# Fitting a minibinder to a bacterial 2Fe-2S domain

A leucine projects from an acidic helix of the target, a bacterial 2Fe-2S iron-sulfur cluster binding domain-containing protein. That helix and a neighbouring cysteine-rich loop form the site for a 65-residue minibinder. All structures and binding outcomes here are computed, and none has been measured.

Target sequence: MLVVFKDVGLEVEATGGENLLELARRAGAPTGSHCGGVCACSKCHVYVTADPGVVTVMQDDERDMLDLAARELRDDSRLSCQTRVVGDGRCEVRISEESFRAYLDDHHEDRGRLVALWRRSR

Starting binder: QLKKYRAEVILYVIDPSGKLMGFQPSIDFTEEEREERISKLINHLLNVAKKNGYKPIKIEIIFKQ

The two are predicted to dock like this:
Amino acid sequence: MLVVFKDVGLEVEATGGENLLELARRAGAPTGSHCGGVCACSKCHVYVTADPGVVTVMQDDERDMLDLAARELRDDSRLSCQTRVVGDGRCEVRISEESFRAYLDDHHEDRGRLVALWRRSR
Amino acid sequence: QLKKYRAEVILYVIDPSGKLMGFQPSIDFTEEEREERISKLINHLLNVAKKNGYKPIKIEIIFKQ
């Protein structure tokens, strides 16, 4: 099944069991991370629209991290490192501004290309 | 009306391969929330580090403004 990174117009085939951060990296989507994907920061914060059962249910650690640290928290907020694709259906992902900014801060050489890609998806 | 403050909380850890790294979340809080929110974040970081085999070695709290 396909996971769609709407902000950047990228898609990636999910092979089951992968989390959204792993998929973002395979797709080349600019999702940040400051903790290696272990739920110790909110820099992998994304917004997920998915059919029921396509992604794993939010666990307490993910909820706590989002509640403590996420900027612009929404009902569809997830940490991409904690959200696994486990079913078939639609899965659309929008990268939060805090995640995109974190990615840009770590990837200065690509800044111009990434900003252009980000703006094209608007 | 309520003034918000920001801190960076850095937990330095040794990862399972023996390398030094750090978890660096930021957190916002009002003055009334400061102790509770920072304490909850620290406890969360320590629990996550323990669950993932990371060894905590130092915490820094950097107040921004």

The leucine is target Leu68, initially surrounded by binder Ile27, Lys40, Leu41 and His44. Binder Phe23, Leu45 and Val48 lie against the loop. Each round edits the parent sequence, the best binder so far, and edits carry forward only where stated.

## The binder helix and its flanking loops

Round 1. The His44 to Arg mutant is predicted to bind about as the parent sequence does. Histidine hydrogen-bonds to the backbone of target Cys39 and rests against Asp61, Met65 and Leu68. Arginine keeps the Cys39 bond and adds one to the Asp61 backbone but leaves Leu68, apparently an even trade.

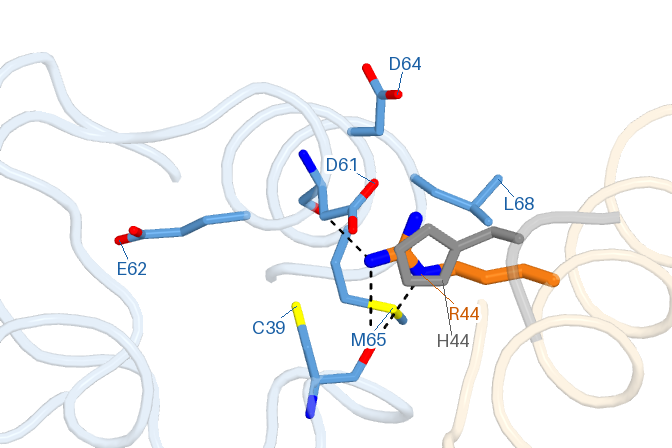
His44 to Arg, with the old side chain gray, the new one orange, and target residues including Cys39, Asp61 and Met65 blue. Each close-up shows one of several predicted models, with close polar atoms joined by dashes; only those that persist from model to model count as bonds in the text.

Round 2. Swap in Phe23 to Asp, His44 to Met and Leu45 to Phe, and the binder ends up far weaker in prediction. It cannot be placed reliably. Losing the ring that covers target Cys35, Val38 and Ala40 may contribute, but no edit is isolated.

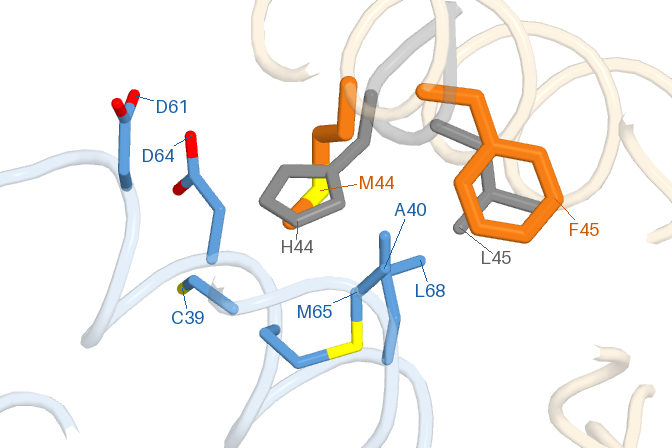
His44 to Met and Leu45 to Phe beside target Cys39, Ala40 and Met65.

Round 3. Probably, Ile27 to Tyr, Asp28 to Glu and Arg37 to His leave modelled binding less tight. Position 27 moves from target Leu68 to Ala69, while glutamate preserves the salt bridge to target Arg71. Histidine, shorter than arginine, still bonds to the target backbone at Leu68 but misses Asp67.

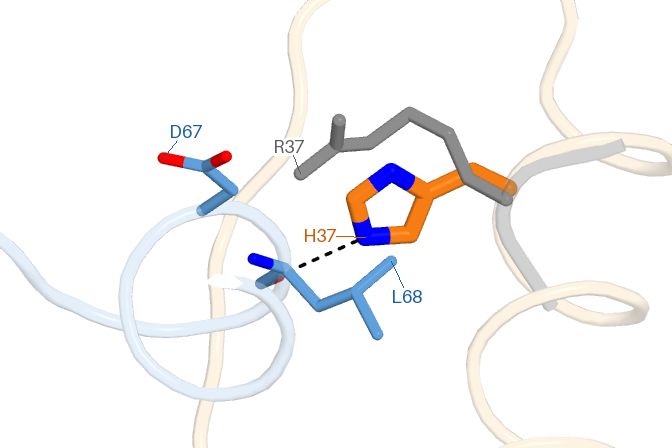
Arg37 to His beside target Asp67 and Leu68.

Round 4. When Tyr54 to Leu is applied, predicted binding should persist essentially unchanged. Tyrosine only grazes target Val38 and leucine makes no lasting contact, so there seems little to lose.

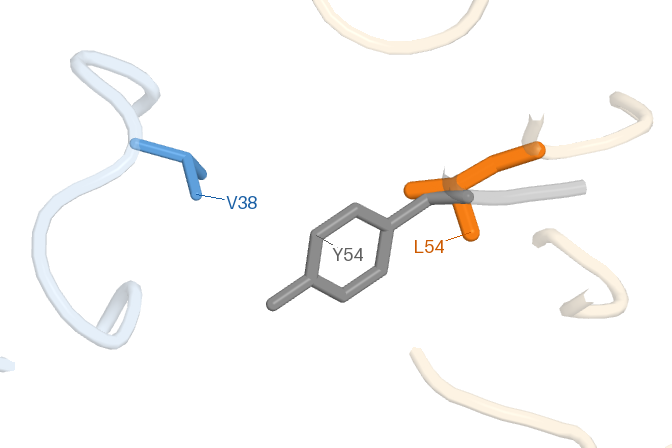
Tyr54 to Leu near target Val38.

## Around target Leu68 and Ala40

Round 5. Ser26 to Glu: a better predicted binder, and the new parent sequence. Either side chain merely brushes target Ala69. Binder Val48 shifts from target Val38 to Ala40 and Asp61, and binder Pro25 leaves target Cys41. These contacts give no clear explanation, though a negative charge may suit target Lys43 and Arg71.

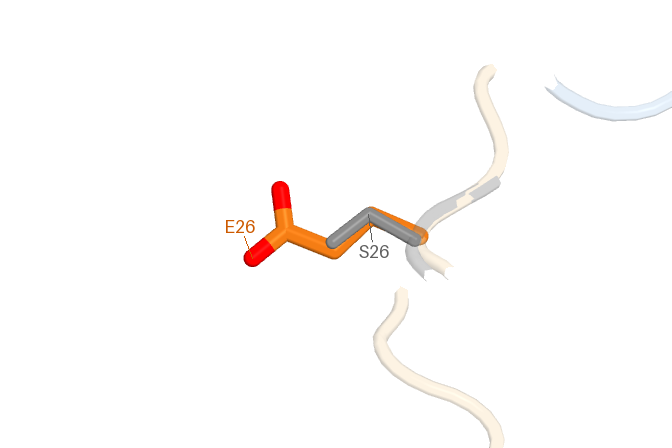
Ser26 to Glu, with no target residue close enough to draw.

Round 6. The Leu41 to Tyr variant's computed binding falls far below that of the parent sequence. Leucine, on the binder helix, sits against target Leu68, while tyrosine also reaches Met65 and Ala69. Binder Val48 slips back to target Val38, suggesting that the larger ring unseats the helix even as it touches more surface.

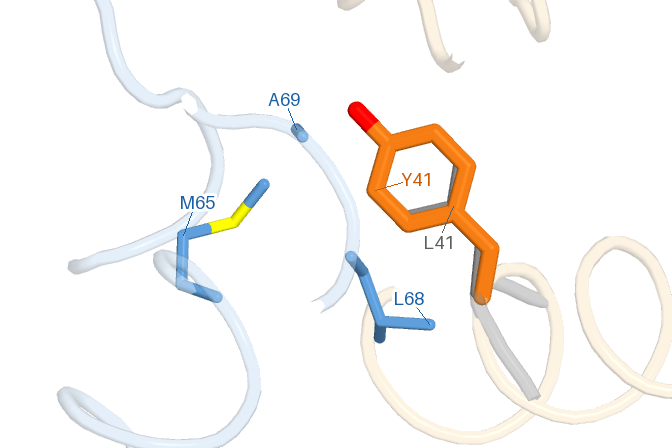
Leu41 to Tyr beside target Met65, Leu68 and Ala69.

Round 7. The mutant with Pro25 to Lys, Glu26 to Arg and Leu45 to Phe is expected to bind far less avidly. No dependable complex emerges. The edits free a rigid loop residue, reverse a charge and enlarge the side chain facing target Ala40, and any of these could be responsible.

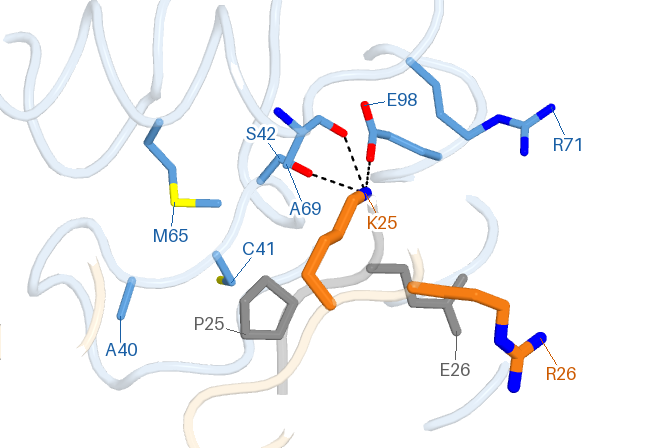
Pro25 to Lys and Glu26 to Arg near target Cys41, Met65 and Arg71.

Round 8. Swap in Leu41 to Tyr, His44 to Gln and Leu45 to Lys, and the prediction is a much weaker binder. Its placement is uncertain. Tyr41 is already costly alone, and burying a lysine charge against target Ala40 plausibly adds to the penalty.

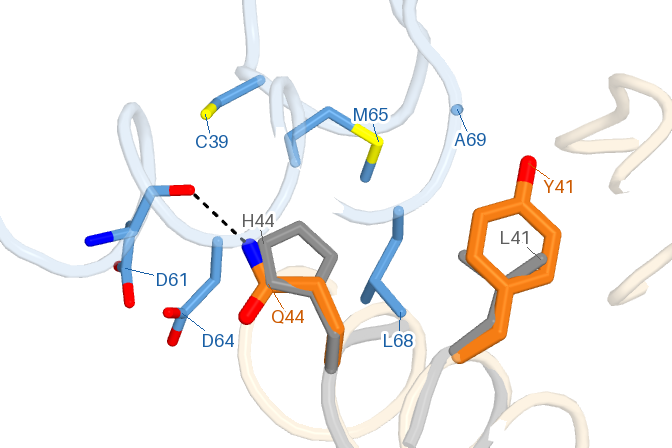
His44 to Gln and Leu41 to Tyr beside target Cys39, Met65 and Leu68.

Round 9. Leu45 to Phe alone probably leaves the modelled binder holding less tightly. Leucine nestles against target Ala40, whereas phenylalanine hardly meets it, and binder Val48 loses target Ala40 and Asp61. New contacts form along the target helix, but the ring seems a poor shape for the loop.

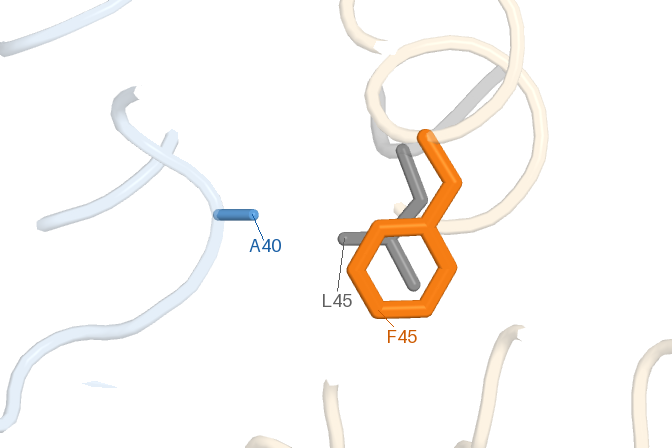
Leu45 to Phe beside target Ala40.

## Along the cysteine-rich loop

Round 10. When Leu2 to Pro, Lys4 to Ile and Met21 to Phe are applied, binding is predicted to strengthen, and all three enter the parent sequence. Positions 2 and 4 make no stable target contact before or after. On the binder's second strand, Phe21 settles against target Cys35, which methionine does not engage. That nonpolar contact is a plausible cause, though it is not tested alone.

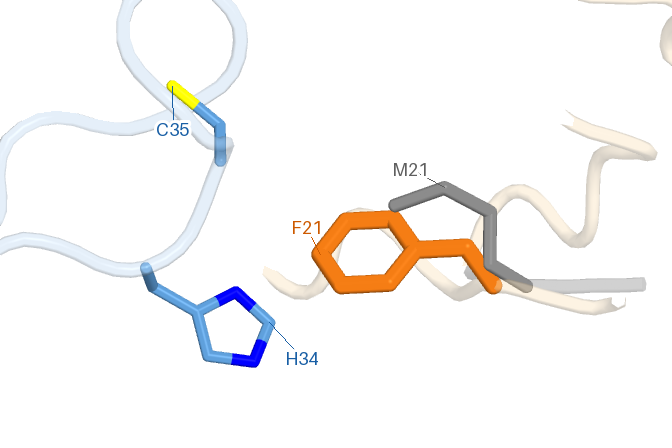
Met21 to Phe beside target His34 and Cys35.

Round 11. Phe23 to Met, His44 to Val and Lys51 to His: a worse binder in prediction. Met23 retains target Ala40 but gives up Cys35 and Val38. Val44 touches target Asp64, and its side chain cannot hydrogen-bond to Cys39. His51 replaces the salt bridge to target Asp61 with a hydrogen bond. Together these seem to loosen the hold on the loop in particular.

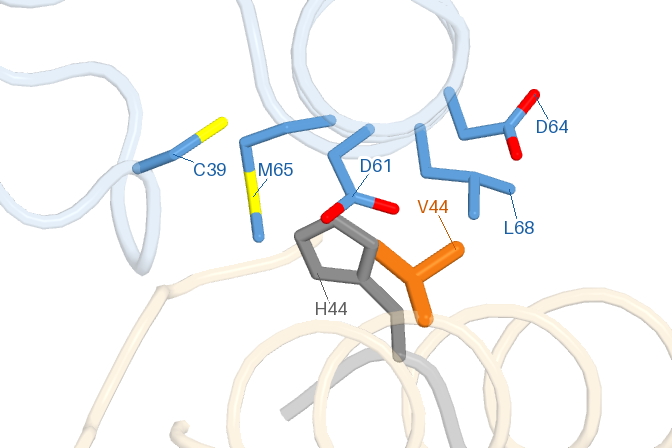
His44 to Val among target Cys39, Asp61, Asp64 and Met65.

Round 12. The variant with Phe21 to Pro, Gly22 to Pro and Glu26 to Ser greatly underperforms the parent sequence in computed binding. Binder positions 21 and 23 both lose target Cys35, and the round 5 edit is undone. Proline lacks a backbone amide hydrogen, so consecutive prolines may distort the strand.

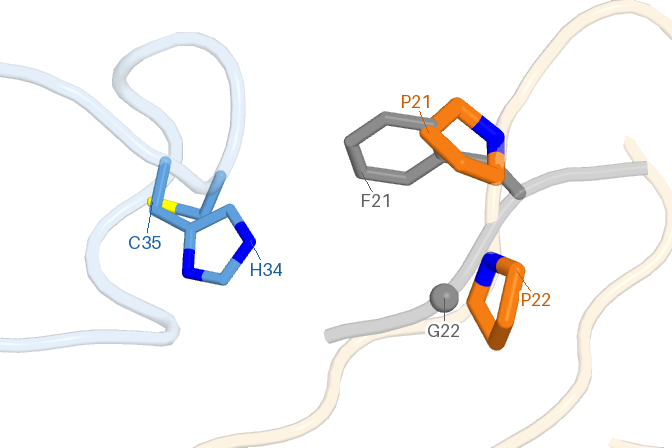
Phe21 to Pro and Gly22 to Pro near target His34 and Cys35.

Round 13. The Pro25 to Trp mutant is predicted to bind much less avidly. In the parent sequence, this loop proline lies against target Met65. With tryptophan there is no trustworthy bound arrangement, suggesting that the position needs proline's compactness, its rigidity, or both.

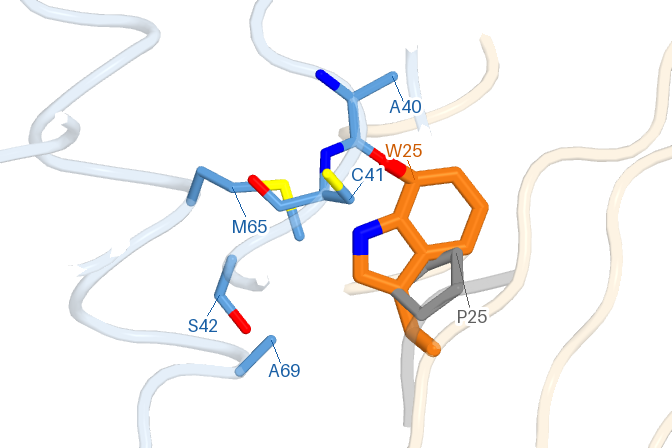
Pro25 to Trp near target Ala40, Cys41 and Met65.

Round 14. Swap in Phe21 to Asn, His44 to Tyr and Lys51 to Leu, and modelled binding ends up far weaker. Tyr44 bonds to the backbones of target Cys39 and Asp61 and spreads across the acidic helix. However, binder positions 21 and 23 leave target Cys35, and Leu51 forfeits the salt bridge to target Asp61. These losses may outweigh the new contacts, or tyrosine itself may fit poorly.

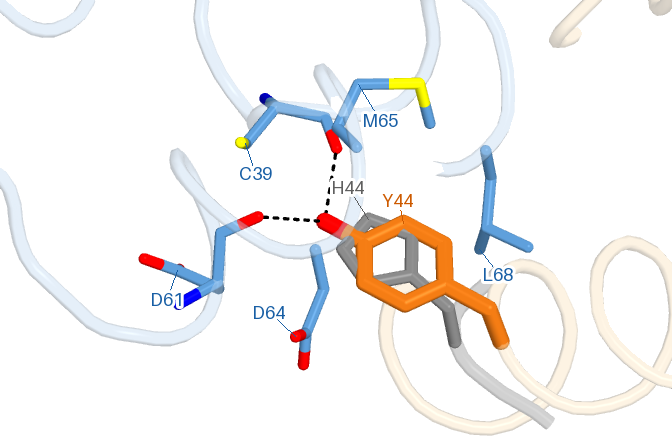
His44 to Tyr among target Cys39, Asp61, Asp64, Met65 and Leu68.

## The acidic helix and its end

Round 15. Probably, Gln1 to Pro, Gly22 to Ala and Ile27 to Thr leave predicted binding tighter, and this becomes the parent sequence. Neither Pro1 nor Ala22 holds a target contact. On the third strand, threonine exchanges isoleucine's packing against target Leu68 for a hydrogen bond to its backbone. Binder Arg37 also closes onto target Leu68, and binder Val48 onto target Cys39. Exposed carbonyls at a helix end welcome donors, which may explain the gain, although the edits are not separated.

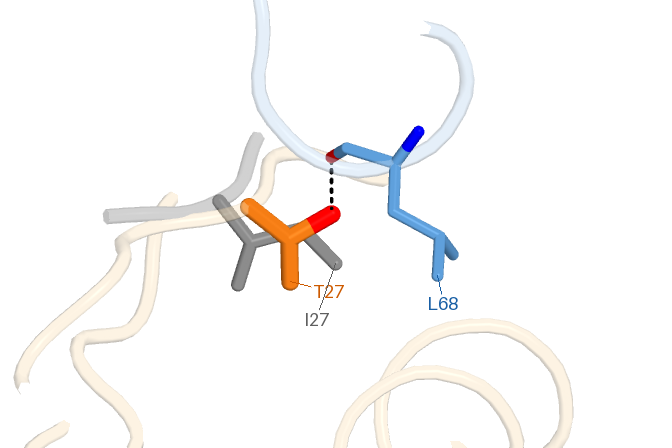
Ile27 to Thr beside target Leu68.

Round 16. When Arg6 to Asp, Glu26 to Ile and Lys40 to Arg are applied, computed binding should stay about the same. Asp6 removes a positive charge near target Arg71, and Arg40 gains salt bridges to target Asp64 and Asp67. Ile26 gives up the bridge that glutamate now makes with target Arg71, so gains and losses may cancel.

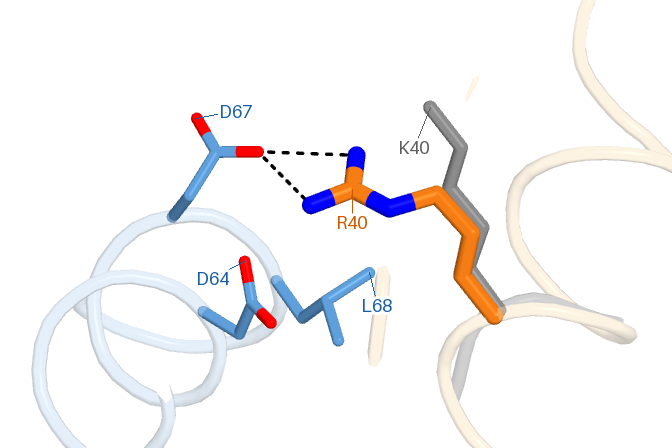
Lys40 to Arg beside target Asp64, Asp67 and Leu68.

Round 17. Arg37 to Glu: a worse predicted binder. Arginine reaches from the binder helix to hydrogen-bond with the backbones of target Asp67 and Leu68, whereas glutamate only skims Leu68. A carboxylate cannot donate those bonds and is likely repelled by the acidic helix.

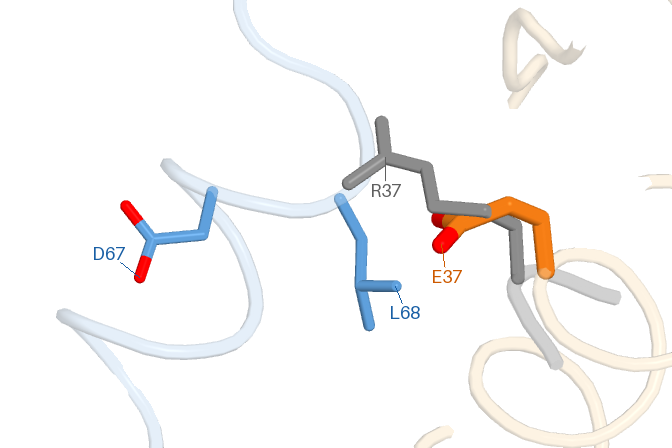
Arg37 to Glu beside target Asp67 and Leu68.

Round 18. The variant with Lys40 to Tyr, His44 to Arg and Asn47 to His trails the parent sequence by a wide margin in predicted binding. Tyr40 adds a hydrogen bond to target Asp64, and Arg44 forms salt bridges with target Asp61 and Asp64 but abandons Cys39. His47 loses asparagine's bond to target Asp61, and binder Arg37 releases the target backbone. Since Arg44 alone is tolerated in round 1, the other edits or the combination may be responsible.

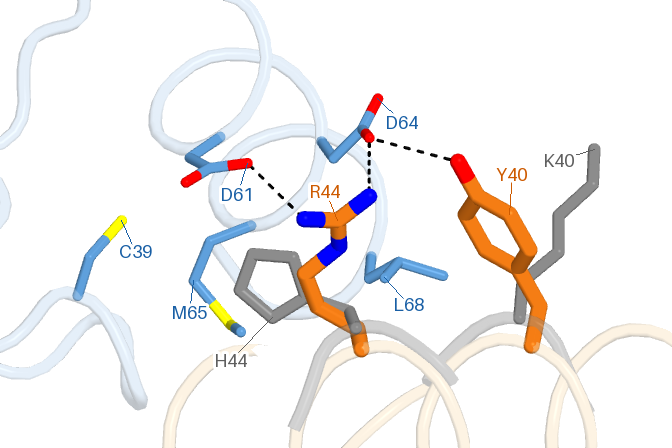
His44 to Arg and Lys40 to Tyr among target Cys39, Asp61, Asp64 and Leu68.

## The whole interface

The best design overall comes from round 15: PPKIYRAEVILYVIDPSGKLFAFQPETDFTEEEREERISKLINHLLNVAKKNGYKPIKIEIIFKQ

It carries Gln1 to Pro, Leu2 to Pro, Lys4 to Ile, Met21 to Phe, Gly22 to Ala, Ser26 to Glu and Ile27 to Thr. It is predicted to bind far better than the starting binder, with a confidently modelled interface.

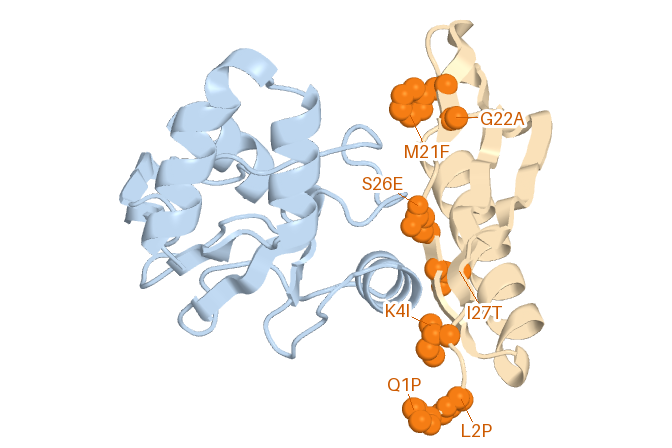
The final complex, with the target pale blue, the binder pale orange, and side chains that differ from the start as orange spheres.

Against the target's cysteine-rich loop, the predictions favor closely fitting nonpolar side chains: binder Phe23 across target Cys35, Val38 and Ala40, with binder Leu45 and Val48 alongside. Binder Phe21 may help, although its contact is not among the final complex's main ones. Binder position 44 appears to need a hydrogen-bond donor for the target Cys39 backbone, with histidine or arginine serving.

Along the acidic helix, they favor binder Leu41 against target Leu68, binder Pro25 against target Met65, and donors such as binder Arg37 and Thr27 at the helix end. Complementary charges flank this core, with binder Lys51 facing target Asp61 and binder Glu26 facing target Arg71.

In the binder, they disfavor large aromatic rings at positions 25, 41 and 45, an acid at 37 and, less certainly, prolines in the second strand. Extra contacts with the acidic helix do not rescue designs that lose their modelled hold on the loop.